Scientist: The target is the integron-associated effector binding protein domain-containing protein from Bacillaceae, possibly one domain of it: MTGEKREETFRIVGLKGKGNFADFSTEVPSLAQRIMEKIDELQAVTGPEVAIYEPKRDRDHVEGIYYVGVIVNDPLTSVPDGMTYLELNEEYAMGKGHDIENLHKDLMNWMDDQGYQRKTEAYIVETYHPMEDGGEEVVVYLPIEGA

The starting minibinder is: GLTREERIEVRYRELMRKLEDLQARYAAASEEAAEKKDGLSYIKRGAILYHILVVEGQIHELLQ

Modelled complex:
């Protein structure tokens, strides 16, 4: 797998959650279900669906913030009640593929090979792209420490 | 009380049980995503995978 270093600005409208990392496998899908019920309230032109994760930094970091939503093309000054607008701007290591089981690890290995360090105080971004052939492409963005 | 080795083994078994449960849930979510092919099912699968990565990190830290 070959990664790519990219500076990106993500503009996201979605729902914010916070909870124990041990509960993410239940809480994040529940938040995704809730945003699906609210997405028709949004008037902006939207891009792909997105999940955003605070990375676990160490043993004592037990709760993290997460978001589920959609990417939007333009900045928004207001959003429907209950939704959150978020802008993220970082340098990222970007990797994509359909083999998501290994995608994170392969991307982290690629970062190590390049000498890039994870920026663990910034959010992980995942975007989801249904393909016409019935498959999916997932794009993972891991923030990089700046020089 | 437990020795250091015994504490490590108890924690390891706990993490491995959790990992096995998550792997089963990941497999089920992957089958669902392959059938539904929608954003919700992709996000569900991804969230389970993220939890797997967290547990794998905990196992790695334990064995250092």
């Amino acid at each position: 797998m070959t990664g790519e270093k990219r500076e990106e600005t993500f503009r996201i409208v979605g729902l914010k959650g916070k909870g124990n990392f041990a509960d993410f496998s239940t809480e994040v899908p529940s938040l995704a279900q809730r945003i699906m019920e609210k997405i028709d309230e949004l008037q902006a032109v939207t891009g792909p669906e997105v999940a955003i994760y605070e990375p676990k930094r160490d043993r004592d970091h037990v709760e993290g913030i997460y978001y589920v939503g959609v990417i939007v093309n333009d900045p928004l000054t207001s959003v429907p009640d209950g939704m959150t607008y978020l802008e993220l701007n970082e340098e990222y290591a970007m990797g994509k593929g359909h083999d998501i089981e290994n995608l994170h690890k392969d991307l982290m290995n690629w970062m190590d090979d390049q000498g890039y360090q994870r920026k663990t105080e910034a959010y992980i971004v995942e975007t989801y792209h249904p393909m016409e052939d019935g498959g999916e492409e997932v794009v993972v963005y891991l923030p990089i420490e700046g020089a | 009380g437990l020795t250091r080795e015994e504490r490590i083994e108890v924690r390891y078994r706990e993490l491995m049980r959790k990992l096995e449960d998550l792997q089963a849930r990941y497999a089920a979510a992957s089958e669902e995503a392959a059938e539904k092919k929608d954003g919700l099912s992709y996000i569900k699968r991804g969230a389970i995978l993220y939890h797997i990565l967290v547990v794998e990190g905990q196992i790695h830290e334990l064995l250092q």

Where do they meet?

Colleague: The binder's second helix lies across target strands bearing Tyr53 and Tyr128, between helical stretches around Ser25 and Ile100. All structures and binding effects here are model predictions, so experiments might show something different.

Scientist: The first candidate is L49A. The binder's Leu49, in the second helix, rests against target Ile100 and Glu101. What does shortening it do?

Colleague: The design is more likely to bind, by the model, and becomes the parent, the best so far on which the next substitutions are made. Ala49 touches only Ile100, while binder Tyr26 and Arg45 gain hydrogen bonds to the target backbone at Ile100 and His98, respectively. A smaller side chain probably lets these neighbours settle closer.

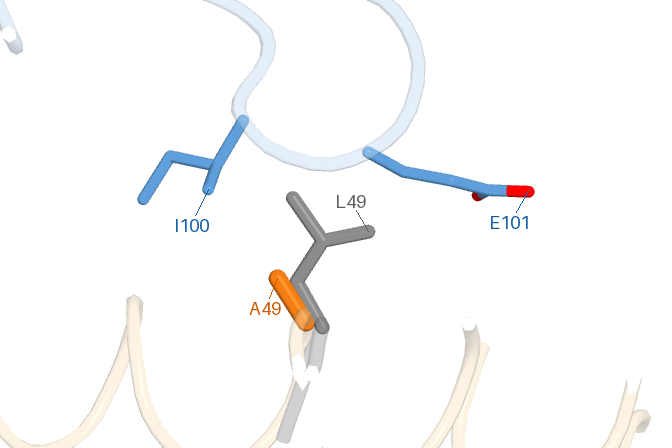
L49A beside target Ile100 and Glu101, with the old side chain gray, the new one orange and target residues blue. The close-ups each come from a single predicted structure, whose polar contacts are dashed; a bond that most other predictions lack is treated as absent in the text.

Scientist: And G46R? Binder Gly46 only grazes target Tyr53, Ile100, Glu126 and Tyr128.

Colleague: That is far inferior by the score, with no reliable placement of the binder. Glycine's sparse contacts may reflect a tight space that cannot hold arginine.

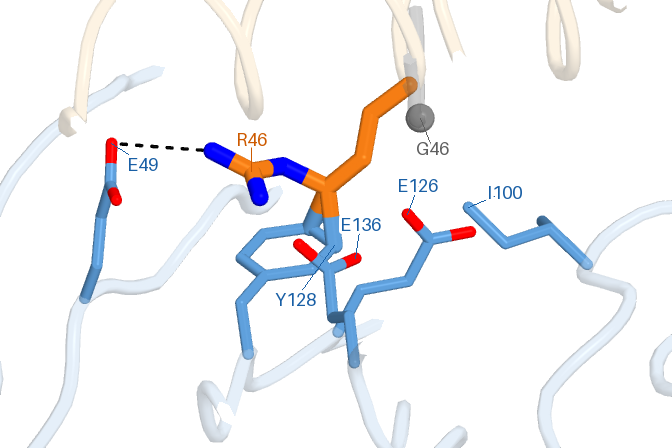
G46R with target Ile100, Glu126 and Tyr128.

Scientist: Next come L40V, A49H and H51Q together. Leu40 touches target Ala32 and Gln33, Ala49 touches Ile100, and His51 hydrogen-bonds to Ser25 and the Ala22 backbone.

Colleague: This candidate is about as likely to bind, by the model, so the parent stays. Val40 trades target Gln33 for Met36, His49 reaches Glu101 and His104, and Gln51 adds a bond to the Ser25 backbone. The binder's Tyr26 and Arg45 lose their backbone bonds, so gains and losses may cancel.

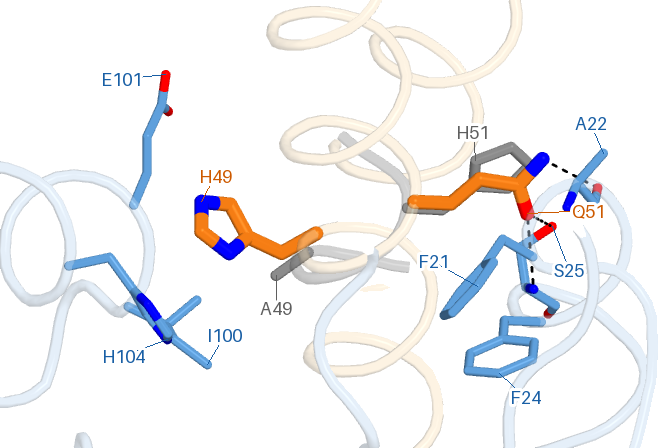
H51Q and A49H with target Ala22, Ser25, Ile100, Glu101 and His104.

Scientist: What about L53M? The binder's Leu53 lies against target Glu101, His104 and Lys105.

Colleague: It is expected to be a weaker binder. Methionine keeps only His104, and the salt bridge from binder Arg45 to target Glu136 disappears. A branched side chain may fill this spot better than a flexible, unbranched one.

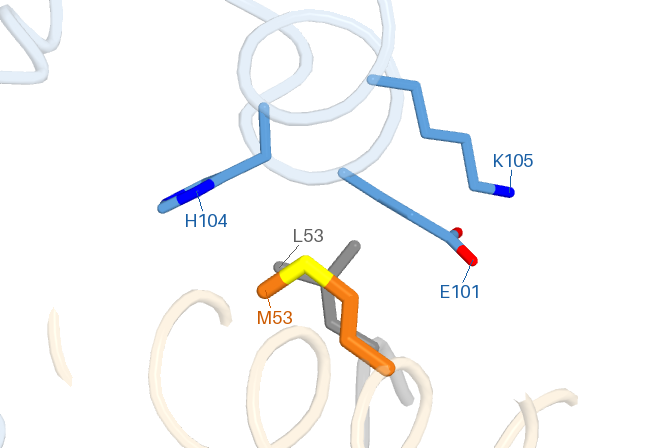
L53M with target Glu101, His104 and Lys105.

Scientist: Then A47L. Binder Ala47 sits against target Val28 and Pro29, and its backbone hydrogen-bonds to target Tyr53.

Colleague: By the model, binding is much less likely, and no dependable pose emerges. Leucine is probably too big where the helix approaches the target this closely.

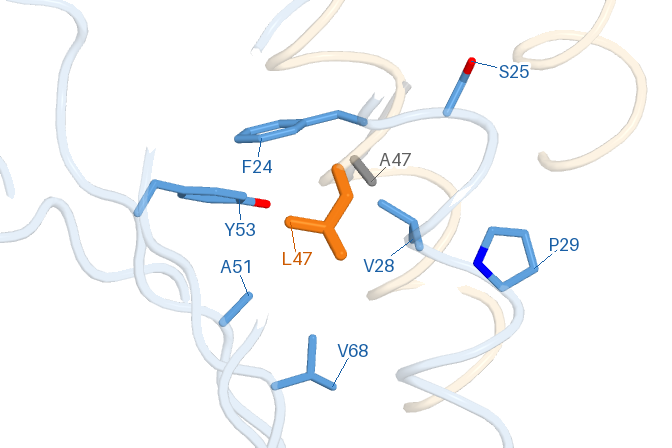
A47L with target Val28, Pro29 and Tyr53.

Scientist: How about Y50L, V54I and E56R? Binder Tyr50 contacts target Phe21, Phe24, Tyr53 and Ile124, and bonds to the Glu54 backbone. Binder Val54 touches target Phe21 and Lys56, while binder Glu56 pairs with target Lys105, near Glu101.

Colleague: The combination is expected to be a far weaker binder, and its placement is uncertain. Leucine lacks tyrosine's ring and hydroxyl, and arginine would face a positive lysine. Either could hurt, but the three effects cannot be separated.

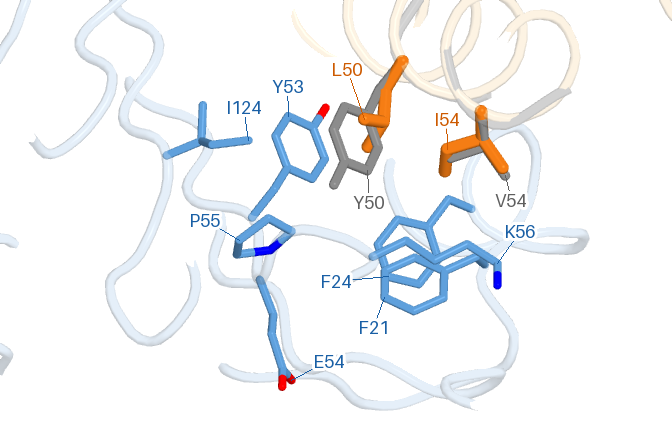
Y50L and V54I laid onto the parent's pose, with target Phe21, Phe24, Tyr53 and Lys56.

Scientist: Consider Y26P, R45P and A49I. Tyr26, in the binder's first helix, bonds to the target's Ile100 backbone. Arg45 bonds to the His98 backbone and pairs with Glu136, and both it and Ala49 touch Ile100.

Colleague: By the score this is greatly inferior, without a trustworthy pose. Proline lacks the amide hydrogen that helices rely on, so both binder helices may be distorted, although the added bulk at 49 could contribute too.

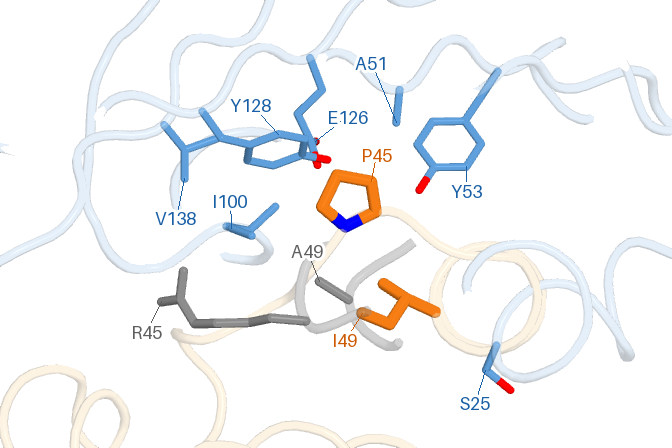
R45P and A49I laid onto the parent's pose, with target Tyr53, Ile100 and Tyr128.

Scientist: Now L40V, Y42R and H51Q. Leu40 meets target Ala32 and Gln33, Tyr42 lies against Tyr128 and Glu136, and His51 bonds to Ala22 and Ser25.

Colleague: This one is expected to be a stronger binder, and all three substitutions pass into the new parent. Val40 adds target Met36, and Gln51 adds the Ser25 backbone bond. Arg42 keeps tyrosine's partners, reaches Pro130 and forms a salt bridge with target Glu49. A positive charge plausibly suits this acidic patch, but no candidate tests Y42R alone.

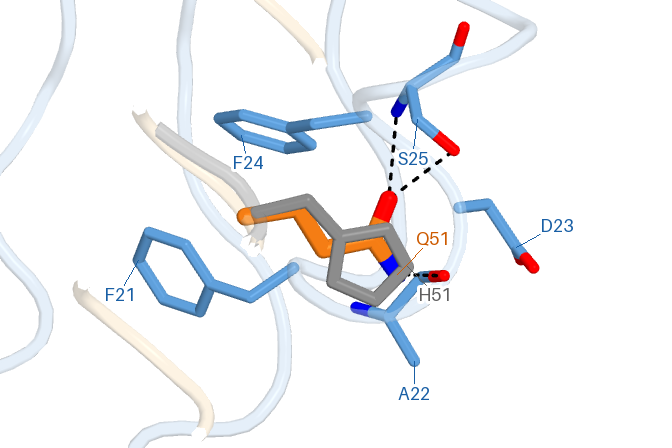
H51Q with target Ala22, Phe24 and Ser25.

Scientist: What does A47I do? The alanine still touches target Val28 and Pro29 and bonds through its backbone to Tyr53.

Colleague: It makes the design far less likely to bind, by the model. Isoleucine contacts target Phe24, Ser25, Val28 and Tyr53, but the backbone bond goes, as does binder Arg42's salt bridge. Together with the leucine result, this suggests that bulk here pushes the helix out of position.

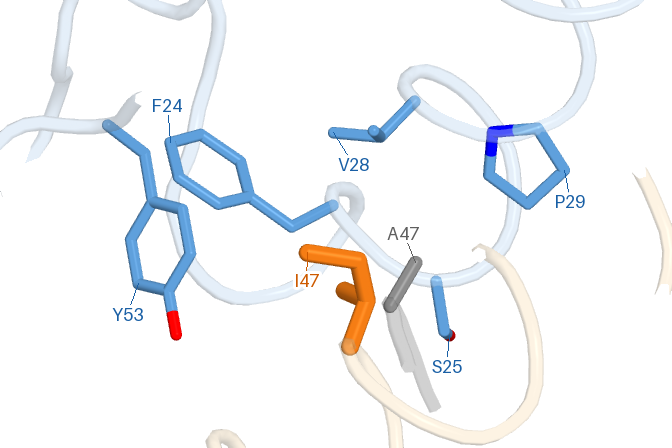
A47I with target Phe24, Ser25, Val28 and Tyr53.

Scientist: And L53I, where the binder's leucine now touches target His104 and Lys105?

Colleague: The two are roughly level by the score, and the parent keeps leucine. Isoleucine holds both contacts, consistent with either branched side chain fitting.

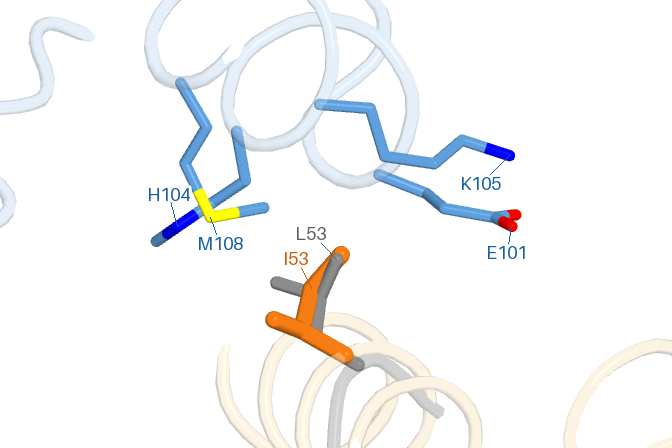
L53I with target His104 and Lys105.

Scientist: Next is R45I. Binder Arg45 rests on target Ile100 and bonds to the His98 backbone.

Colleague: A weaker binder is expected. Isoleucine retains the Ile100 contact, but its side chain cannot donate a hydrogen bond, which likely explains the decline. Binder Lys37 also loses touch with target Gly134.

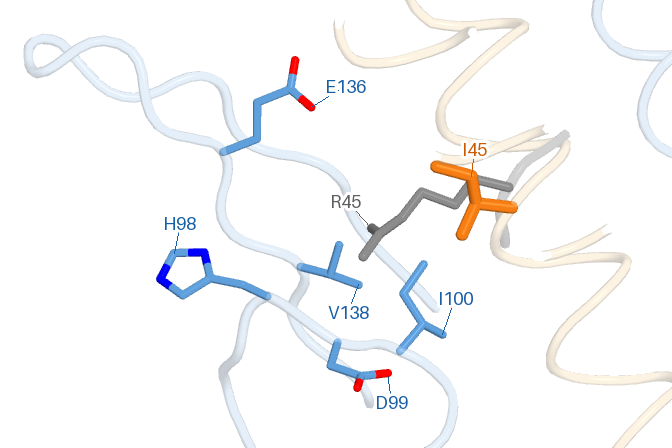
R45I with target His98 and Ile100.

Scientist: What happens with A49L, restoring leucine where alanine touches only target Ile100?

Colleague: That is inferior by the score. Leucine regains target Glu101, but binder Tyr26 loses its bonds to Asp99 and Ile100, and Arg45 loses its bond to His98. The extra contact seems to cost the neighbours their hydrogen bonds.

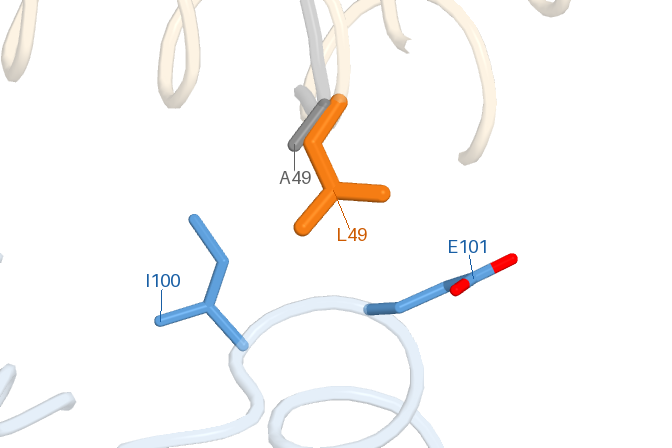
A49L with target Ile100 and Glu101.

Scientist: And I48V? The binder's Ile48 just brushes target Ser25.

Colleague: Binding is about equally likely, by the model, and the parent is unchanged. Valine is just as peripheral, so the missing carbon probably matters little.

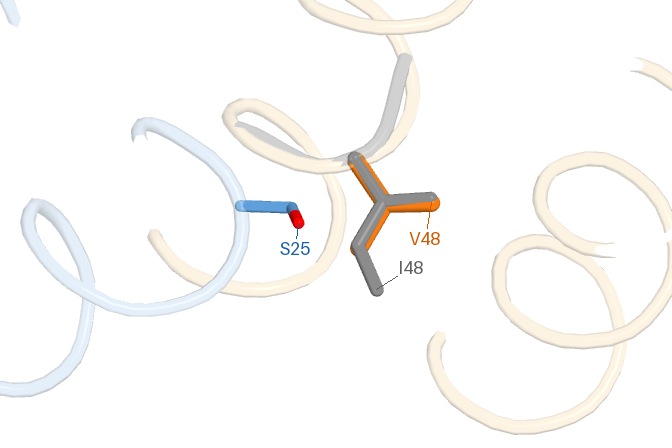
I48V beside target Ser25.

Scientist: Take Y26F, R42M and A49S. Tyr26 bonds to target Asp99 and Ile100, Arg42 pairs with target Glu49 and touches Tyr128, Pro130 and Glu136, and Ala49 meets Ile100.

Colleague: The model makes this candidate less likely to bind. Phe26 touches target Ile100 and Glu101 without hydrogen bonds, Met42 gives up the salt bridge and Pro130, and Ser49 keeps Ile100. The lost polar contacts are a plausible cause, though no single substitution can be blamed.

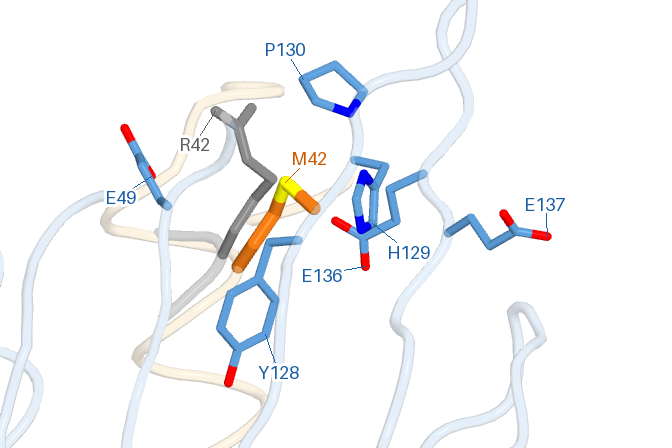
R42M with target Glu49, Tyr128, Pro130 and Glu136.

Scientist: What about Y26K alone, replacing the tyrosine that bonds to target Asp99 and the Ile100 backbone?

Colleague: It is expected to bind about as well, so tyrosine stays. Lysine forms salt bridges with target Asp99 and Glu101, which apparently make up for the hydrogen bonds.

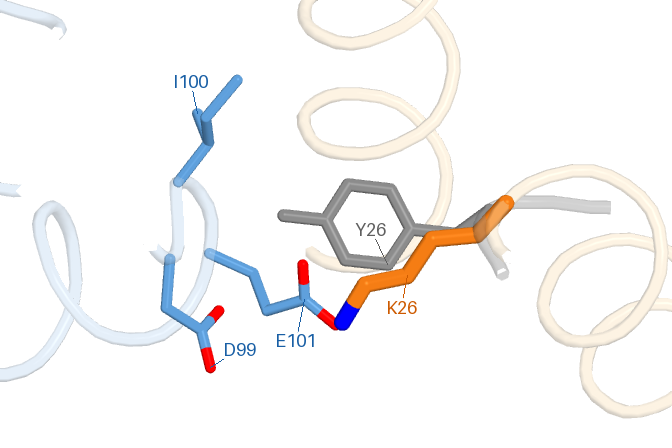
Y26K with target Asp99, Ile100 and Glu101.

Scientist: Then A49R, Q51P and E56Y. Ala49 touches target Ile100, Gln51 bonds to Ala22 and Ser25, and Glu56 pairs with Lys105.

Colleague: This candidate is far inferior by the score. Arg49 shifts to target Glu101 and His104, Pro51 touches Ser25 without hydrogen bonds, and Tyr56 finds no lasting partner. Proline may also bend the helix, but each substitution's share is unclear.

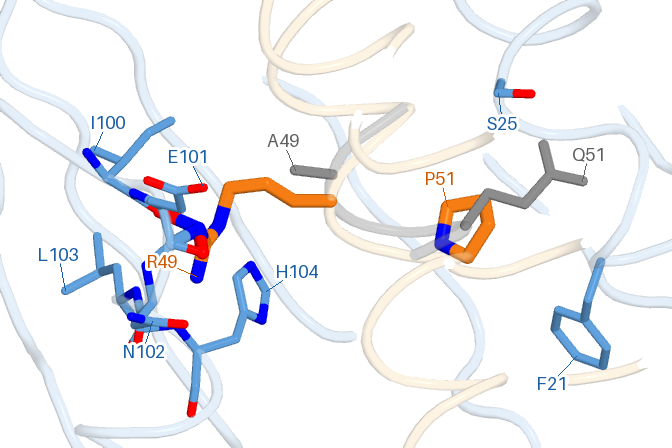
Q51P and A49R with target Ser25, Glu101 and His104.

Scientist: Which design comes out best overall?

Colleague: The parent carrying L40V, Y42R, L49A and H51Q. It is expected to be a much stronger binder than the start, and its interface is predicted with confidence: GLTREERIEVRYRELMRKLEDLQARYAAASEEAAEKKDGVSRIKRGAIAYQILVVEGQIHELLQ

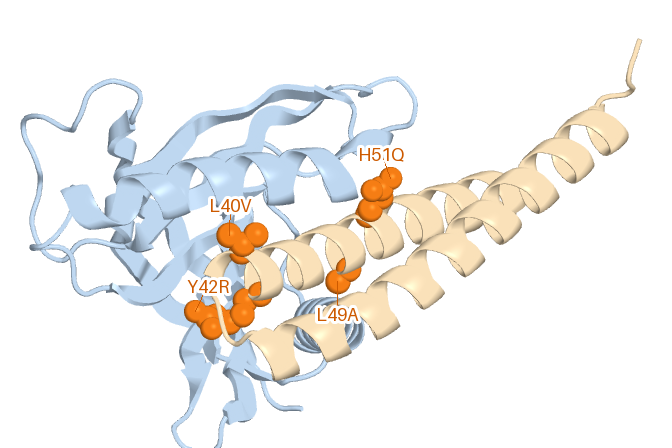
The final complex, with the target pale blue, the binder pale orange and side chains that differ from the start as orange spheres.

Scientist: So what does this target want from a binder?

Colleague: The predictions favor a closely seated helix with small residues at binder positions 46, 47 and 49: glycine, alanine and alanine. The best design sets Tyr50 among the target's aromatic rings and Val40 and Ile43 against target Ala32, with leucine or isoleucine suiting 53.

Around that core, they favor Arg45 for the target's His98 backbone, and tyrosine or lysine at 26 for Asp99. Binder Arg42 near target Glu49, Gln51 at Ser25 and Glu56 at Lys105 also look suitable, though they are only changed in combinations. The predictions argue against bulk at 46 or 47, leucine at 49, methionine at 53, isoleucine at 45 and, more tentatively, proline within the helices.